# Nanobody edits against a low-complexity protein from Leptolyngbya sp. 'hensonii'

Target sequence: MKLKLLVGTTLLSFLWAMAPAQAENPANLKLLLTTNQCIWCYLGDARLSGASLPGAVVAGSSFENADLSNANLSNTNMIGTDLRGANLEGANLEGANLAGADTEGANFKNANLKGARMPDGRIHP

Starting nanobody, numbered sequentially along the chain: QVQLQESGGGSVQAGGSLKLSCAASGRTSGSLGMGWFRQAPGQDREFVATITRTGYAFYADSVKGRFTISRDNAKNTGYLQMNSLKPEDTAVYYCAAGRWPPGPYPENYDYWGQGTQVTVSS

Here is the predicted structure of the unmutated complex.
Amino acid sequence: MKLKLLVGTTLLSFLWAMAPAQAENPANLKLLLTTNQCIWCYLGDARLSGASLPGAVVAGSSFENADLSNANLSNTNMIGTDLRGANLEGANLEGANLAGADTEGANFKNANLKGARMPDGRIHP
Amino acid sequence: QVQLQESGGGSVQAGGSLKLSCAASGRTSGSLGMGWFRQAPGQDREFVATITRTGYAFYADSVKGRFTISRDNAKNTGYLQMNSLKPEDTAVYYCAAGRWPPGPYPENYDYWGQGTQVTVSS
Repeated sequence: MKLKLLVGTTLLSFLWAMAPAQAENPANLKLLLTTNQCIWCYLGDARLSGASLPGAVVAGSSFENADLSNANLSNTNMIGTDLRGANLEGANLEGANLAGADTEGANFKNANLKGARMPDGRIHP
Repeated sequence: QVQLQESGGGSVQAGGSLKLSCAASGRTSGSLGMGWFRQAPGQDREFVATITRTGYAFYADSVKGRFTISRDNAKNTGYLQMNSLKPEDTAVYYCAAGRWPPGPYPENYDYWGQGTQVTVSS
């Protein structure tokens, strides 16, 4: 009896924890979260804290002032993205491609940048 | 409140080169991405190239390897170097600017120049 309730509660808790983040463009957020892809998309102010987006393709997109804290962004294609004012604290960006990204005012505190291609094209050690 | 003015258009023989300029003025002109579009008579406006405010460039397939977009943020001016010109490149060329995302979609650009004619004769 209790085991069935815990399984059901755990499943509902997972679904609730994965509820869509609040964003300026909910269609773009849905596209990103369901396909792992959103190229040239406006995703400013998106609430994506803790999101699992490994290998996502988001080239040319705007994450201006988005909350990407603790997100898994490993091996993402973030070429030419707008990251101005974005919160990437604790994010996993290992192997991400940030070439040409605009990181003005972005917070990379405690982010994992090992092997990432940085905005200037150099690889982060 | 950004104004854009193109220059550098003209006539050239096929295989020739031209360099277009786009002078931007206004308080926020340095914070924008810039793009070039073109329109031949009776055709829809076509994406040519875009450059982020950080200098990262993207091109339409039809111009890759022949055209180079660049910008000089100190002068608030964008450029389009056009090499190996073909008659198919004949169009009015428009400079555009927008906050983000730059890219191939005209609706993402808030400011447009008046256009400059480029004519490539065979």

All structures and outcomes are computed rather than measured, with each effect judged by comparing predicted interfaces.

## Step 1: F58L and P101V

With F58L in CDR2 and P101V in CDR3, the binder comes out behind the starting design in the prediction. Leu58 and Val101 both rest against target Trp40, as their predecessors do, and binder Tyr56 gains contact with target Gly80. The contacts leave the decline unexplained, though removing an aromatic ring or a rigid proline could loosen the fit. The starting design remains the reference.

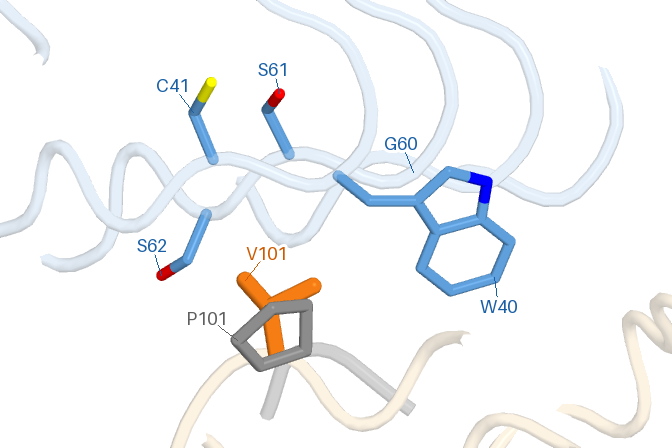
P101V near target Trp40, Cys41 and Ser62, with the old side chain in gray, the new one in orange and target residues in blue. The close-ups each come from a single predicted structure, whose polar contacts are dashed; the text goes by what most predictions agree on, which may be fewer bonds.

## Step 2: Y56I and F58Y

The CDR2 edits Y56I and F58Y leave predicted affinity about level. Binder Tyr56 covers target Ile79, Ala99 and Gly100, whereas the smaller Ile56 reaches only Gly100. Binder Tyr58 keeps an aromatic ring against target Trp40, and binder Pro101 adds contact with target Asp82. This hydrophobic and aromatic pairing appears tolerated, but is not carried forward.

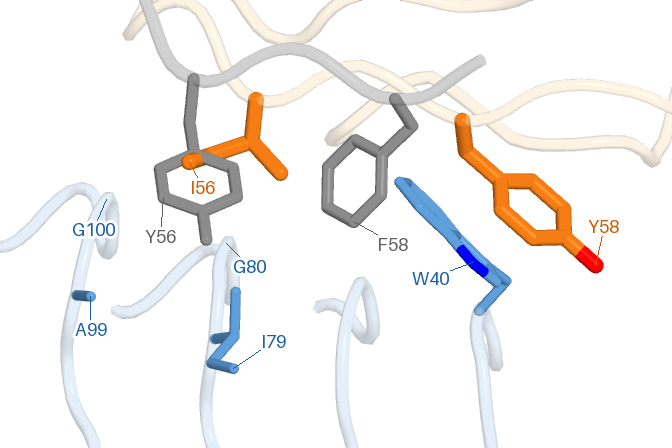
Y56I and F58Y with target Trp40, Ile79, Ala99 and Gly100.

## Step 3: P102T and Y105F

The modelled interface improves with P102T and Y105F in CDR3. Binder Thr102 only grazes target Trp40, where the proline sits closely, while binder Phe105 preserves the tyrosine's contact with that residue. A ring without a hydroxyl may suit the tryptophan better, or the loop may settle more easily, but the contacts offer no clear cause. Both edits enter the reference.

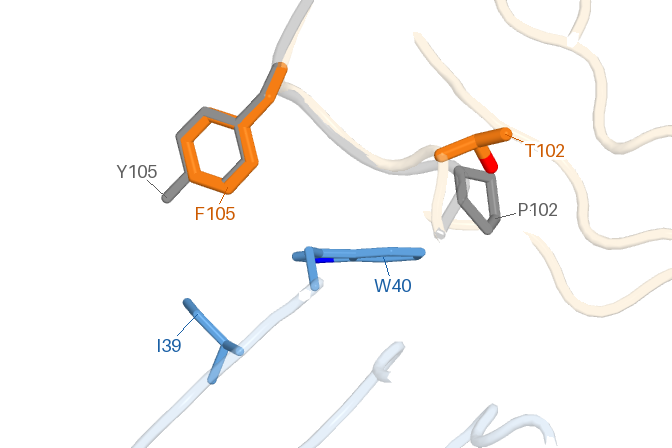
P102T and Y105F beside target Ile39 and Trp40, with the old binder laid onto the new pose.

## Step 4: G103I and E107I

Predicted affinity falls sharply with the CDR3 edits G103I and E107I. Binder Gly103 lightly brushes target Trp40, whereas Ile103 leans on target Tyr42; binder position 107 has no lasting contact in either form. The pose shifts, binder Thr50 and Pro101 leave target Trp40, and binder Arg99 approaches the like-charged target Arg84. A branched side chain may disrupt a loop shape that glycine allows. Neither edit is kept.

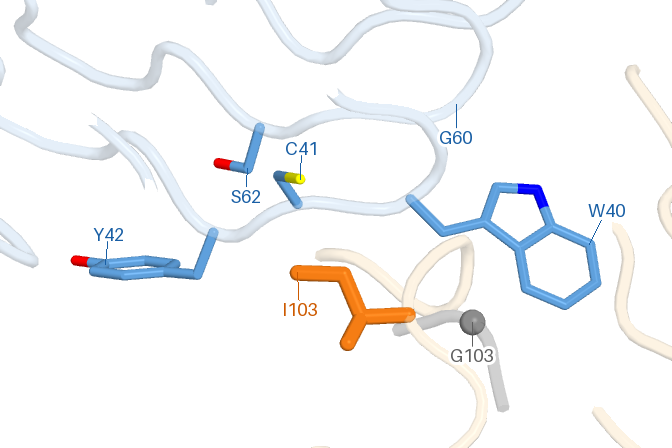
G103I near target Trp40, Cys41 and Tyr42, with the old binder superimposed on the new pose.

## Step 5: Y56R and F105P

Together, Y56R and F105P are predicted to impair binding. Binder Tyr56 lies against target Ile79 and Gly100, but Arg56 merely skims these and Ala99. Binder position 105 still meets target Trp40 as a proline. A flexible, charged side chain plausibly covers the nonpolar patch less well, although losing the aromatic ring at 105 may also matter. The reference stands.

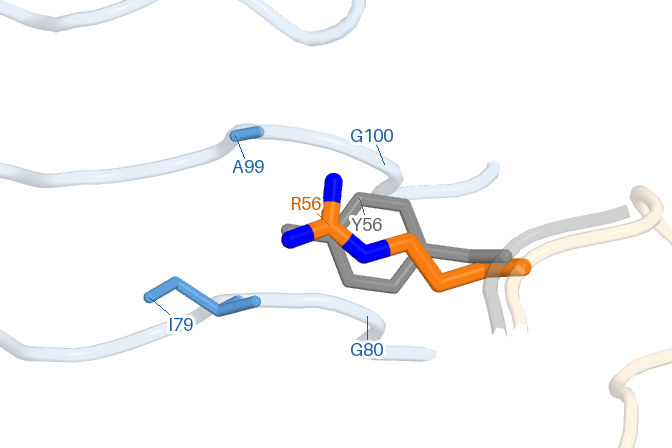
Y56R beside target Ile79, Gly80, Ala99 and Gly100.

## Step 6: P104V and Y111K

The modelled interface deteriorates when CDR3 carries P104V and Y111K. Binder Val104 retains the proline's contact with target Trp40, and binder position 111 engages the target neither before nor after. Binder Trp100, however, loses its hydrogen bond to the backbone of target Gly80. The proline may help shape the loop, but its role cannot be separated from the added lysine. Both edits are dropped.

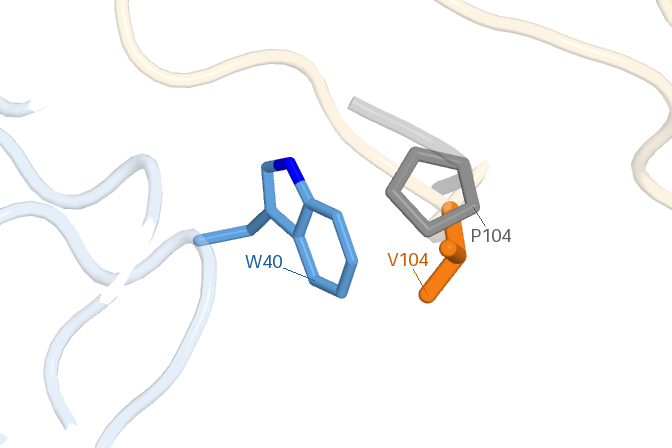
P104V next to target Trp40.

## Step 7: Y56T and P104G

The variant with Y56T and P104G comes out far behind in the prediction. Binder Thr56 gives up target Ile79, touching Gly80 and hydrogen bonding to the Gly100 backbone instead, while binder Gly104 retains little contact with target Trp40. In a shifted pose, binder Phe47 reaches that tryptophan and binder Pro101 loses target Trp40 and Cys41. Smaller side chains and a looser loop may let the binder slide. The reference is unchanged.

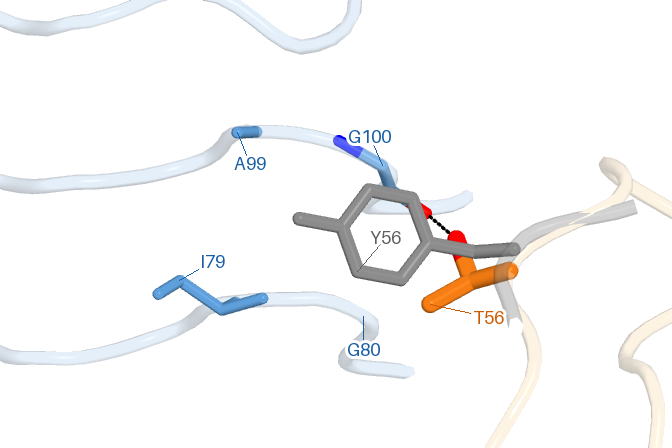
Y56T with target Ile79, Gly80, Ala99 and Gly100.

## Step 8: T28I and S29D

T28I and S29D make no appreciable difference to predicted binding. Neither CDR1 position holds a persistent contact with the target before or after, which probably explains why added hydrophobicity and negative charge matter little here. The edits are not retained.

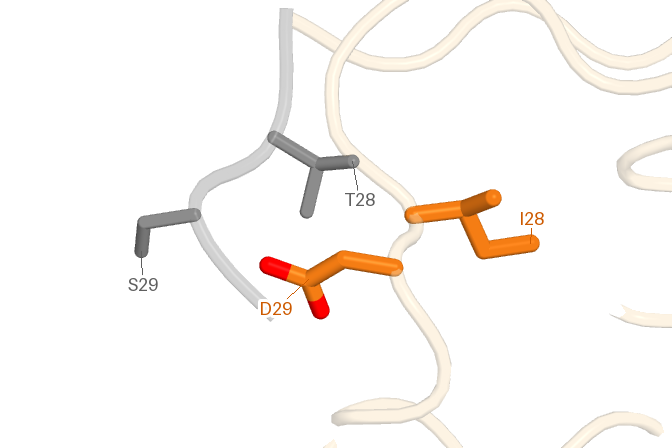
T28I and S29D, with the old binder laid onto the new pose and no target residue close enough to draw.

## Step 9: S29F and P101I

With S29F and P101I, predicted affinity falls. Binder position 29 still forms no stable contact. Binder Ile101 keeps the proline's contacts with target Trp40, Cys41 and Tyr42 and adds Ser62. Its neighbour Trp100, however, loses target Thr81 and its hydrogen bonds to the backbones of target Gly60 and Gly80. Proline's backbone constraint may be worth more than extra side-chain surface. The reference stays as it is.

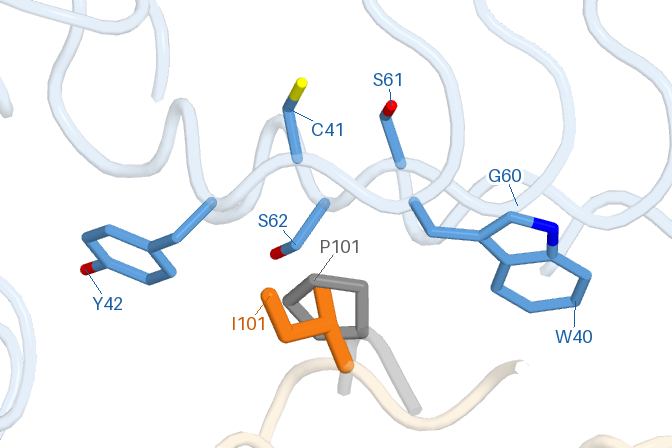
P101I among target Trp40, Cys41, Tyr42 and Ser62.

## Step 10: P101G and G103Q

P101G and G103Q are predicted to impair binding severely. Binder Gly101 loses the proline's hold on target Trp40, Cys41 and Tyr42. Binder Gln103 trades the glycine's faint contact with target Trp40 for a hydrogen bond to the backbone of target Gly60. The pose moves, and binder Trp100 loses its hydrogen bonds to target Gly60 and Gly80. Moving the flexible glycine along CDR3 probably reshapes the loop. Neither edit is carried forward.

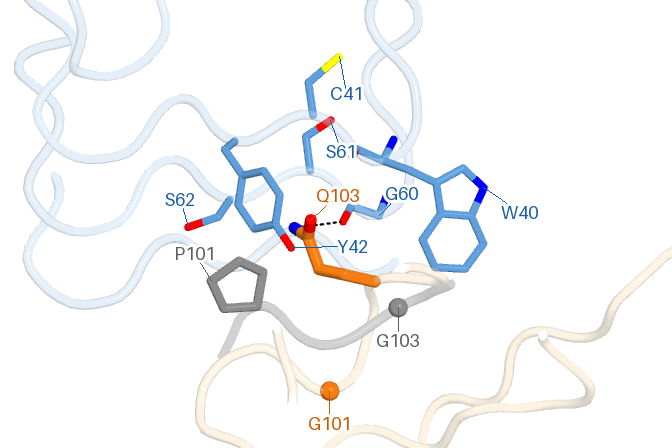
P101G and G103Q near target Trp40, Tyr42 and Gly60, with the old binder overlaid on the new pose.

## Step 11: Y56K and Y109F

Under Y56K and Y109F, the modelled interface deteriorates markedly. Binder Lys56 keeps target Ile79 but loses Gly100, and binder position 109 has no regular contact with either side chain. Binder Arg99 also comes close to the positive target Arg84, and binder Trp100 loses its bond to target Gly80. As with arginine, a charged chain seems a poor substitute for the ring at 56. The reference is retained.

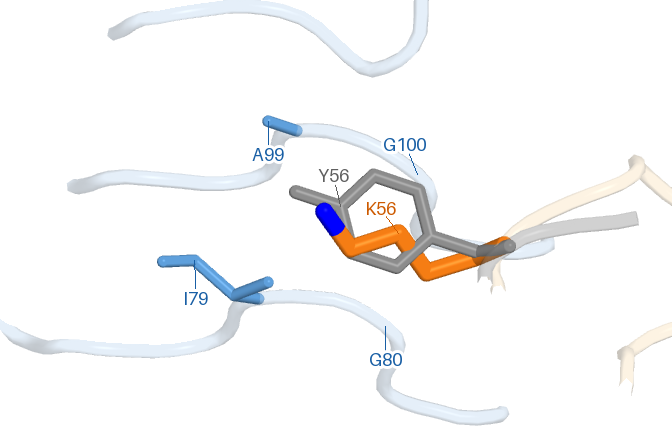
Y56K facing target Ile79, Gly80, Ala99 and Gly100.

## Step 12: T52L and W100M

Predicted affinity rises sharply with T52L in CDR2 and W100M in CDR3. Binder Thr52 scarcely reaches target Gly80, whereas Leu52 fits against both Gly80 and Trp40. Binder Met100 keeps only target Asp82, giving up the tryptophan's contacts with Thr81 and Asp102 and its hydrogen bonds to the Gly60 and Gly80 backbones.

Those bonds are therefore dispensable in this combination, although their loss accompanies several earlier declines. Leucine may fill a nonpolar gap, and flexible methionine may be easier to accommodate than tryptophan, but neither edit is tested alone. Both join the reference.

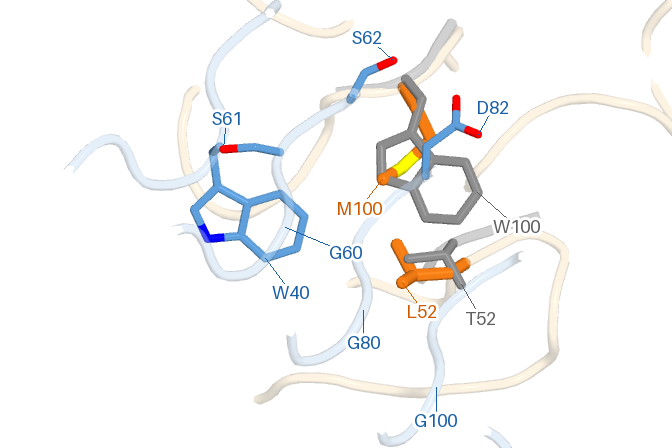
T52L and W100M with target Trp40, Gly60, Gly80 and Asp82.

## Step 13: R53W and M100N

R53W and M100N put the design far behind the reference in the prediction. In the reference, binder Arg53 forms salt bridges with target Asp102 and Glu104, despite lying against the like-charged Arg84, and binder Met100 touches target Asp82. The variant cannot be placed reliably, so its contacts are unknown. Tryptophan cannot form salt bridges, which is a plausible cause, though the shorter, polar asparagine may contribute. Both edits are discarded.

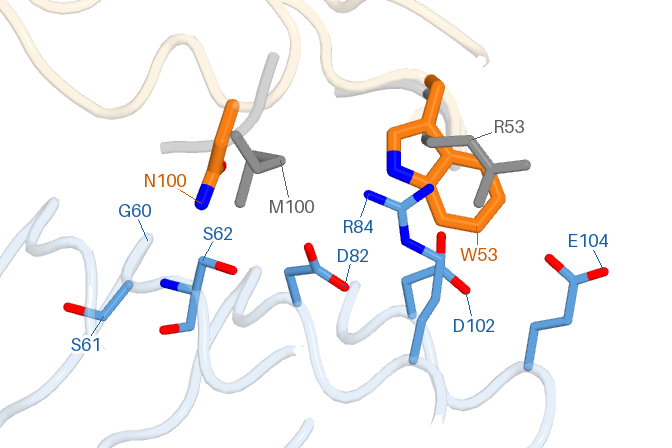
R53W and M100N near target Asp82, Arg84, Asp102 and Glu104, with the variant laid onto the earlier design's pose.

## Step 14: T54V and P101Y

Combining T54V with P101Y brings a large fall in predicted affinity. Binder Thr54 hydrogen bonds to the backbone of target Gly100 and touches Asp102; valine, lacking the hydroxyl, simply rests against Gly100. Binder Tyr101 keeps target Trp40 but exchanges Cys41 and Tyr42 for Ser62 and Asp82. The pose shifts, separating binder Leu52 from target Trp40 and binder Met100 from target Asp82. The missing bond, the added bulk or both may be responsible. The reference stands.

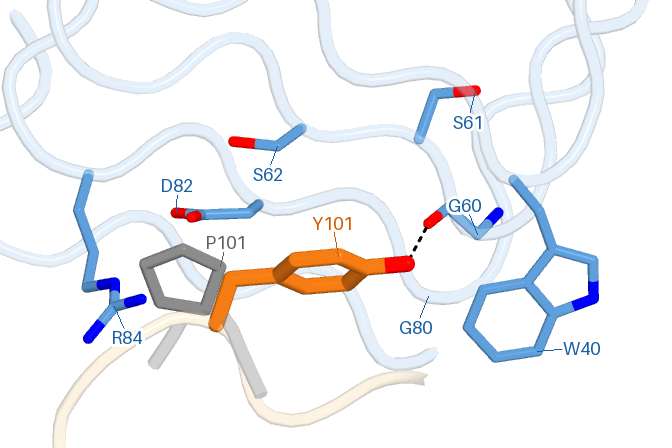
P101Y near target Trp40, Ser62 and Asp82, with the old binder superimposed on the new pose.

## Step 15: T54V and G103S

The modelled interface deteriorates greatly with T54V and G103S. In the reference, binder Thr54 bonds to the backbone of target Gly100, and binder Gly103 sits at the edge of target Trp40. No dependable pose emerges for the variant, so its contacts cannot explain the result. Losing the threonine hydroxyl or glycine's backbone freedom would each fit earlier steps. Neither edit is kept.

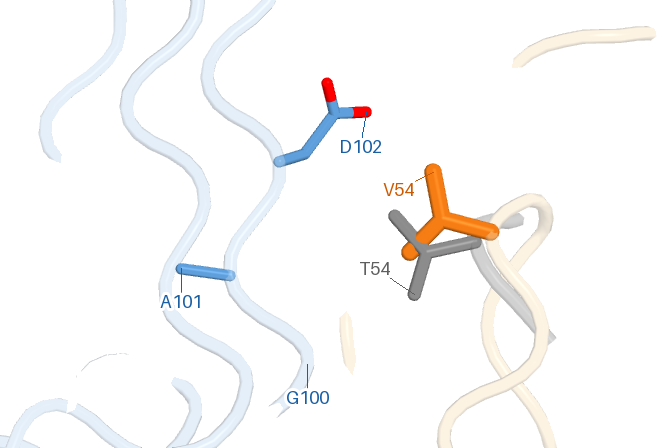
T54V beside target Gly100, Ala101 and Asp102, with the variant laid onto the earlier design's pose.

## The design with T52L, W100M, P102T and Y105F

The best design is the reference from step 12, which carries these four edits. It comes out far ahead of the starting nanobody in the prediction, and its interface is modelled with confidence.

Final sequence: QVQLQESGGGSVQAGGSLKLSCAASGRTSGSLGMGWFRQAPGQDREFVATILRTGYAFYADSVKGRFTISRDNAKNTGYLQMNSLKPEDTAVYYCAAGRMPTGPFPENYDYWGQGTQVTVSS

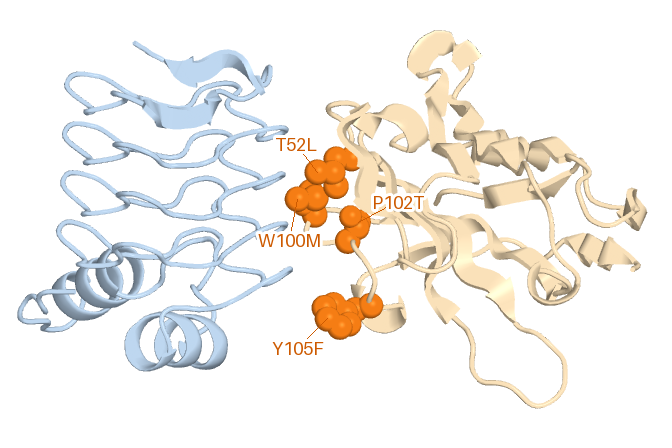
The whole final complex, with the target in pale blue, the binder in pale orange and side chains that differ from the start as orange spheres.

The predictions favor a binder that surrounds target Trp40 with nonpolar and aromatic side chains, here Leu52, Phe58, Pro101, Pro104 and Phe105. Leucine at binder position 52 paired with methionine at 100, which touches target Asp82, gives the largest predicted gain despite costing hydrogen bonds.

In CDR2, the favored design offers a positive Arg53 to target Asp102 and Glu104, and a hydrogen-bonding Thr54 to the backbone of target Gly100. Binder position 56 appears to need a sizeable, uncharged side chain over target Ile79, Ala99 and Gly100: tyrosine serves, and isoleucine is tolerated alongside F58Y.

The predictions disfavor variants that put a charged or small polar residue at binder position 56, remove Arg53 or Thr54, or replace Pro101, Gly103 or Pro104, which probably set the shape of CDR3. Edits at CDR1 positions 28 and 29 bring no predicted benefit. Because every step changes two residues, each single-position preference remains an inference.